A tryptophan set in a loop is the most distinctive residue of the site examined here, on a Cna B-type domain-containing protein from Bacillus. A 76-residue minibinder was varied against this target, and each round was compared with the best design so far, termed the parent. All structures and outcomes were computed, and none was measured by experiment.

Target sequence: TVDGTTITNTYKNTDKTEVSGKKVWDDNNAIDRPLSIKVDLLQNGKVIDTKEVSVATNWKYTFEKLRVYDANGVAYKYEVKEQPVAGYKSEVNGYDITNTKIKDDPKDPST

Starting binder sequence: SKKYAQVLVFKKDGKYKLLVSPANSKDELSEKEKEKVLKIVKKKYGIKNLELKKFGIDFKLSDLIIIISMILKIPN

In silico complex, binder last:
Amino acid sequence: TVDGTTITNTYKNTDKTEVSGKKVWDDNNAIDRPLSIKVDLLQNGKVIDTKEVSVATNWKYTFEKLRVYDANGVAYKYEVKEQPVAGYKSEVNGYDITNTKIKDDPKDPST
Amino acid sequence: SKKYAQVLVFKKDGKYKLLVSPANSKDELSEKEKEKVLKIVKKKYGIKNLELKKFGIDFKLSDLIIIISMILKIPN
């Protein structure tokens, strides 16, 4: 830390960013697939927002107008996590979320 | 290969609406593919006044009266 000089961490940077991604279902088009899921946005490991991702959003999501830097000019780390979905394993790759069905392959839903 | 659609029929403002999304988000559905789904759903459930609803509009699923939810295989 710097002593009483005025040059430490006195400037604000209000640059904005966004986090967006898509939801992928690797479940052989399971008929019991949920209509929606929830995505948590984490800023430095803390959940700061949650969005519903569903058939109505074309399985896509965006968190907008996020601050790039904290009050000390250090860049935030942004991550996403899906809230648990029964019967599915969730994997996150960047901001894309893939759920794989844990159970046996369901029959073709077109019958 | 053949695509699947995730389909909602819901009632909003007294009208029946159809929401059609690719079951796999890596896929894209053409307008022709959406029309095929519309015809299938109308015929299967006898709904004459069913309109396609566009995505990305300000509404929540919790605000809808959902009548039908299904996954359909889209014919070639």

## Round 1: L19P

L19P altered the second strand of the starting binder, which had no reliable pose from which to assign contacts. The substitution was predicted to impair binding and was dropped. The variant also lacked a dependable pose. Proline has no backbone NH to donate and may have disturbed the strand.

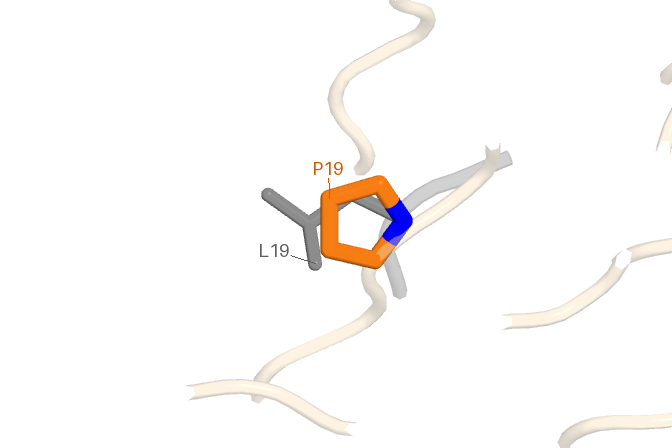
L19P with the old binder laid onto the new pose, the old side chain gray and the new one orange; target residues, blue in the close-ups, are too distant to be drawn here. These views use one predicted model apiece and draw its polar contacts as dashes; the text counts only contacts that most of the models share.

## Round 2: A23V

A23V enlarged a binder loop residue whose contacts were likewise undefined. The variant probably bound more strongly, according to the prediction, and became the parent. V23 packed against target N29 and formed a backbone hydrogen bond to target R33. The added nonpolar surface may have helped the binder settle against this loop.

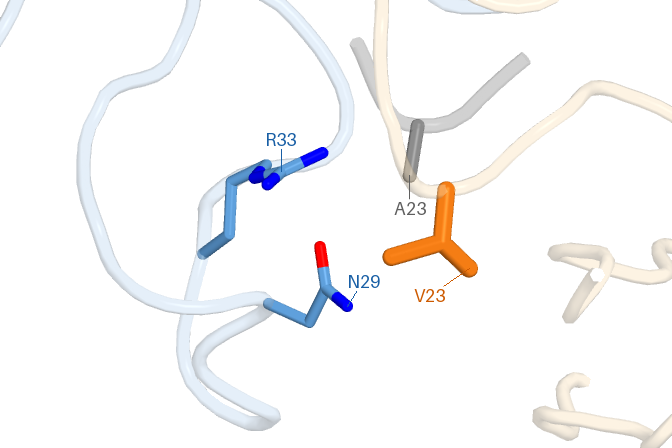
A23V with target N29 and R33.

## Round 3: F55L/L61A

F55L/L61A changed two binder loop residues. F55 had rested on target A56, while L61 had packed against target L35, S54, V55 and A56 and made a backbone hydrogen bond to target E52. Predicted binding was far weaker than the parent's, and the pair was discarded. No reliable pose remained. Alanine could hardly fill the space that leucine had occupied, although the two effects were not separated.

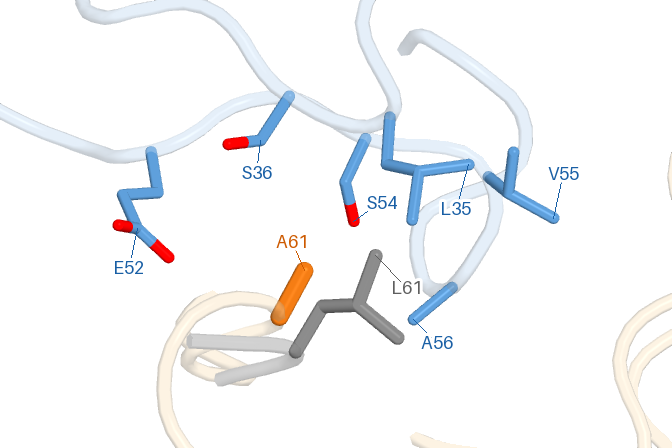
L61A with target L35, S36, E52, S54, V55 and A56.

## Round 4: L19A

L19A shortened a binder strand residue that had packed against target V55 and A56. It impaired modelled binding and was not kept. The pose became uncertain, plausibly because a methyl group could not cover these nonpolar residues. With proline also disfavored, the position appeared to need leucine's bulk, for the interface or for the fold.

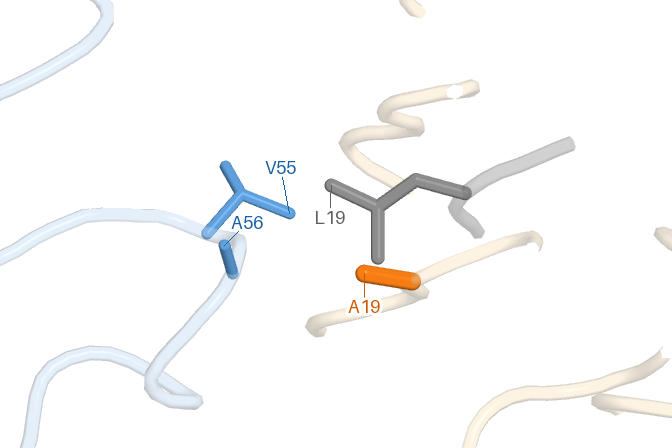
L19A with target V55 and A56.

## Round 5: F55L/G56P

F55L/G56P replaced binder F55, which lay on target A56, and binder G56, which grazed target A56 and T57. The variant was expected to bind less strongly, so the parent stood. Its placement could not be defined. Proline may have excluded a loop conformation open to glycine, but F55L, now present in both this pair and that of round 3, could also have contributed.

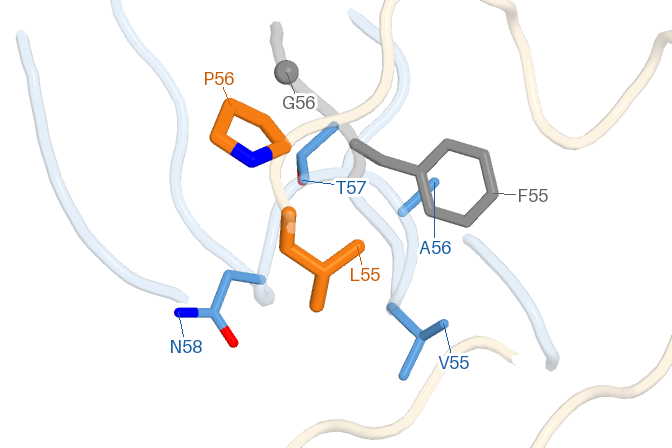
F55L/G56P with target V55, A56, T57 and N58.

## Round 6: G56L/K60H

G56L/K60H altered two lightly engaged binder loop residues, G56 near target A56 and T57, and K60 near target E52. Computed binding fell far below that of the parent, and neither substitution was retained. No dependable pose emerged. The faint original contacts did not explain so large a loss, though leucine may have crowded the loop and histidine would have removed most of a positive charge near E52.

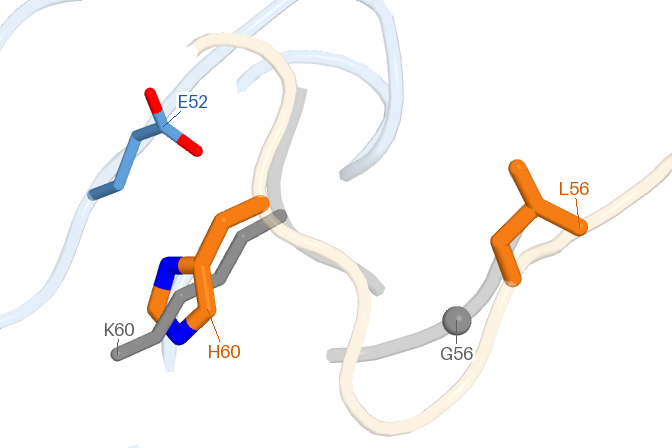
G56L/K60H with target E52.

## Round 7: K60E/L61I

K60E/L61I reversed the charge of binder K60, which brushed target E52, and reshaped binder L61, which packed on target L35, S54, V55 and A56. The pair was predicted to impair binding and was set aside. The pose was again unresolved. Glutamate may have repelled target E52, or isoleucine, which branches closer to the backbone, may have fitted the patch poorly.

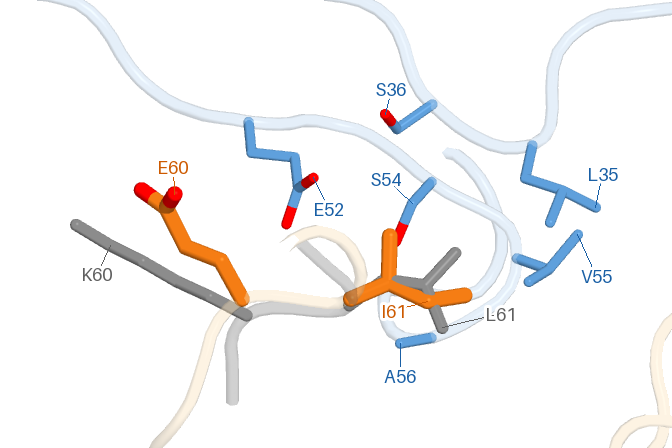
K60E/L61I with target L35, S36, E52, S54, V55 and A56.

## Round 8: S25G/F59V

S25G/F59V reduced two binder loop residues. S25 had only skimmed target K23, V24, W25 and W59, and F59 had skimmed target E52, A56 and T57. The variant was predicted to bind far more strongly and became the parent.

G25 formed a backbone-to-backbone hydrogen bond with target K23 and a backbone hydrogen bond to target K60, while V59 lightly touched target A56. Binder Q6 gained hydrogen bonds to target R33 and W59, and binder P22 packed on target N58. Packing was lost between binder Q6, V23 and F55 and target L35, N29 and A56, respectively. Trimming poorly engaged side chains may have let the binder seat itself better, but neither substitution could be credited alone.

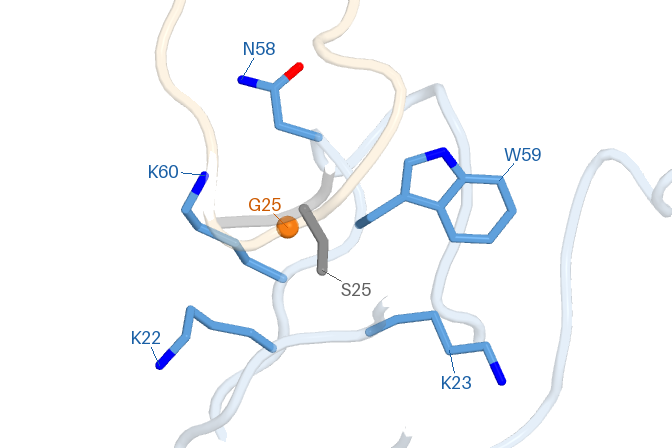
S25G with target K22, K23, N58, W59 and K60, the old binder laid onto the new pose.

## Round 9: N24Y/L61N

In N24Y/L61N, the first binder residue had packed on target V24 and hydrogen-bonded to the backbone of target W25, and the second had packed on target L35, S54 and A56. Modelled binding was far weaker than the parent's, and the pair was rejected. The variant had no well-defined pose. Tyrosine may have been too large beside the target strand, and asparagine too polar for the leucine's patch.

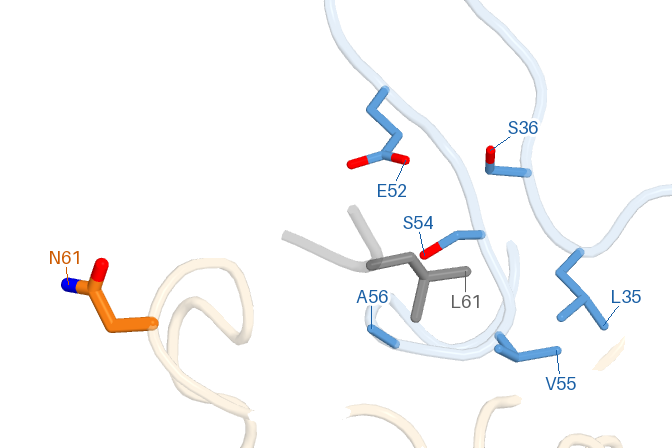
L61N with target L35, S36, E52, S54, V55 and A56, the variant laid onto the earlier design's pose.

## Round 10: S69R

S69R placed a long, charged side chain in the binder's fourth strand, where serine had just reached target L35. It severely impaired predicted binding and was not carried forward. R69 hydrogen-bonded to the backbone of target I31 and R33 and packed on target R33 and L35, and binder S21 gained a hydrogen bond to target N58. However, binder Q6 lost its bond to target R33, binder N24 its bond to the target W25 backbone, and binder L8 its packing on target L35. The arginine apparently made its contacts at the expense of more useful ones.

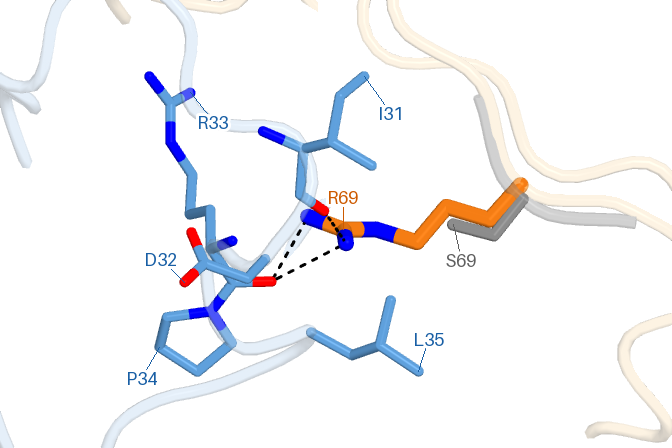
S69R with target I31, D32, R33, P34 and L35.

## Round 11: Q6F

Q6F replaced a glutamine in the binder's first strand that hydrogen-bonded to target R33 and W59 and packed on target V55. The variant was expected to bind far less strongly and was discarded. F6 packed on target L35 and V55, and binder N24 gained packing on target W25. The phenyl ring could not reproduce the amide's hydrogen bonds, and the extra packing evidently did not compensate.

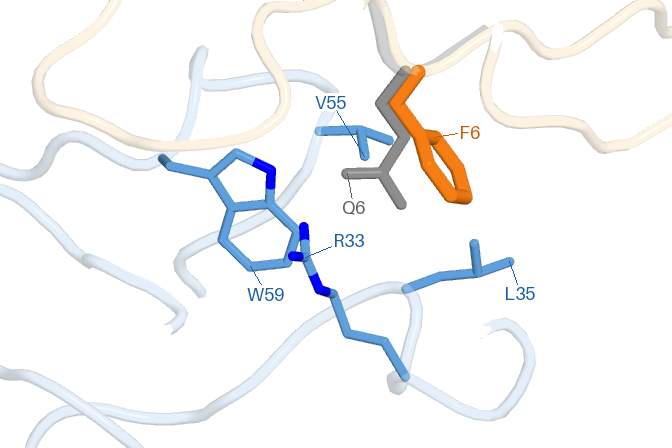
Q6F with target R33, L35, V55 and W59.

## Round 12: S21E

S21E lengthened and charged a residue of the binder's second strand that had packed on target V55. Computed binding was far weaker than that of the parent, which was retained. E21 packed on target V55 and N58, but the pose shifted and binder Q6 lost its hydrogen bond to target R33. The position probably had too little room for glutamate.

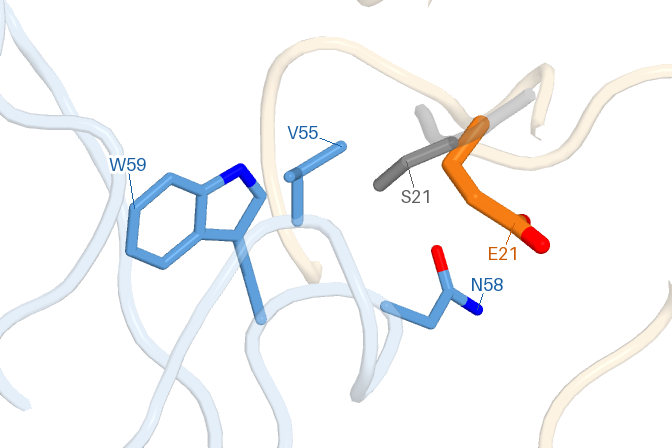
S21E with target V55, N58 and W59.

## Round 13: V23A/I57K

V23A/I57K restored the starting alanine at a binder position with a backbone hydrogen bond to target R33, and replaced a loop isoleucine that had no consistent target contact. The pair improved predicted binding and gave the next parent.

A23 kept the backbone bond, which did not require valine, and K57 formed a salt bridge with target E64. Binder Y4 gained packing on target N29, binder Q6 packed on target W59, and binder S21 hydrogen-bonded to target N58. Binder L8, P22 and N24 lost their packing on target L35, N58 and V24, respectively. The new charge pair was a plausible contributor, though it was not tested alone.

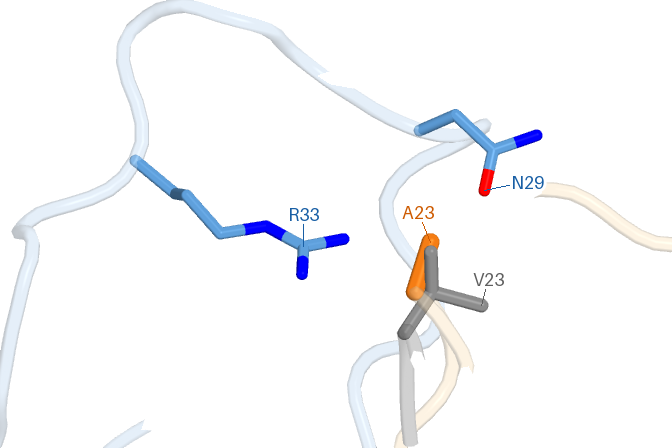
V23A with target N29 and R33.

## Round 14: Q6D/S21A

Q6D/S21A changed two binder strand residues. Q6 had hydrogen-bonded to target R33 and W59 and packed on target V55 and W59. S21 had packed on target V55 and hydrogen-bonded to its backbone and to target N58. The variant was predicted to bind far less strongly and was dropped. No reliable pose survived. Aspartate may have been too short to reach glutamine's partners, although this round could not exclude an effect of the lost serine hydroxyl.

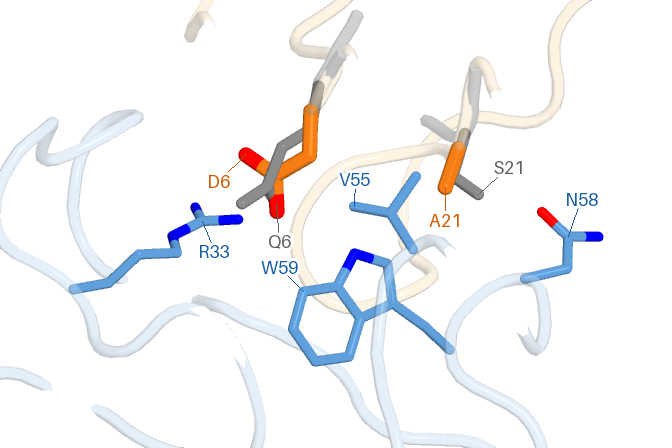
Q6D/S21A with target R33, V55, N58 and W59, the variant laid onto the earlier design's pose.

## Round 15: S21A/F55N

S21A/F55N removed the binder hydroxyl near target V55 and N58, along with a loop phenyl ring that packed on target A56, T57 and N58. Modelled binding was on par with the parent's, and the pair was not adopted. A21 packed on target V55 and N58, while N55 only grazed target A56. Binder E28 lost a hydrogen bond to target N58, and binder K57 and D58 lost salt bridges with target E64 and K51. The contacts did not explain the unchanged outcome, which suggested that neither the ring nor these salt bridges were essential.

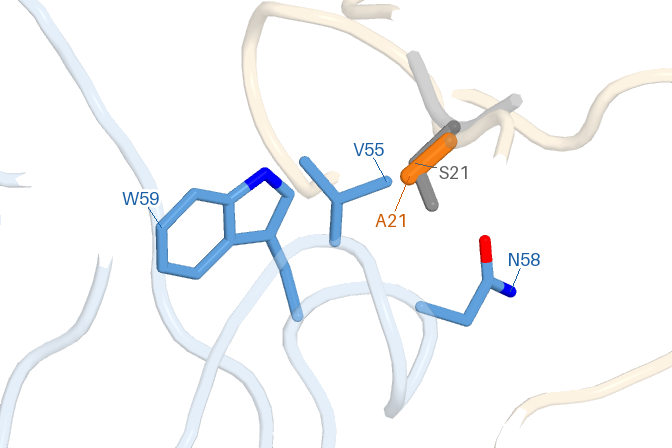
S21A with target V55, N58 and W59.

## Round 16: S21A

S21A alone replaced the binder serine that hydrogen-bonded to target N58 and the target V55 backbone. It left predicted binding about the same, and the parent was kept. A21 still packed on target V55, so small size seemed to matter more than the hydroxyl. This also pointed to Q6D as the main cause of the loss in round 14.

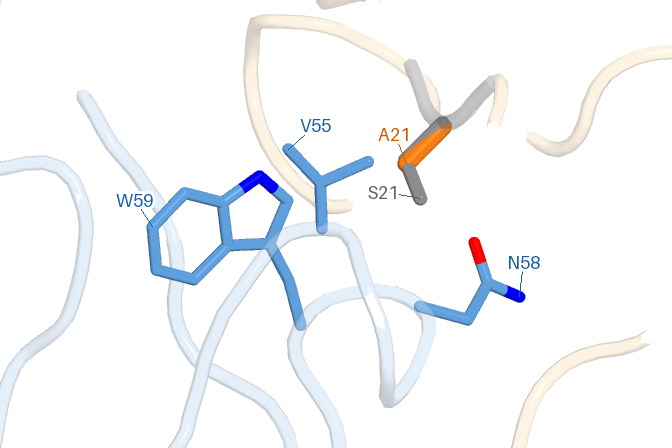
S21A with target V55, N58 and W59.

## The final design and what the target favors

The best design came from round 13 and carried S25G/I57K/F59V, with A23V having been reversed. It was predicted to bind far more strongly than the start, through a confidently modelled interface.

Final binder sequence: SKKYAQVLVFKKDGKYKLLVSPANGKDELSEKEKEKVLKIVKKKYGIKNLELKKFGKDVKLSDLIIIISMILKIPN

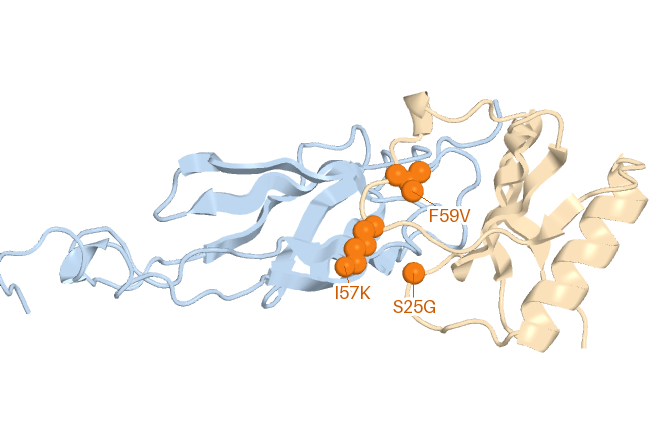
The final complex, with the target pale blue, the binder pale orange and side chains that differ from the start shown as orange spheres.

The predictions favored glutamine at binder position 6, where a neutral amide reached target R33 and W59, and serine or alanine at position 21 against target V55. They favored leucine at 19, on target A56, and at 61, on target L35, S36 and S54, although L61 was only ever changed in pairs. Also on paired evidence, they favored keeping N24 beside the target W25 backbone and G56 beside the target A56 backbone, with glycine at 25 and valine at 59. Lysine at 57 complemented target E64 but appeared dispensable, as did the aromatic ring at 55.

The predictions disfavored phenylalanine or aspartate at binder position 6, proline or alanine at 19, and long, charged side chains at 21 and 69. Added contacts brought no predicted benefit in the variants where Q6 no longer bridged target R33 and W59.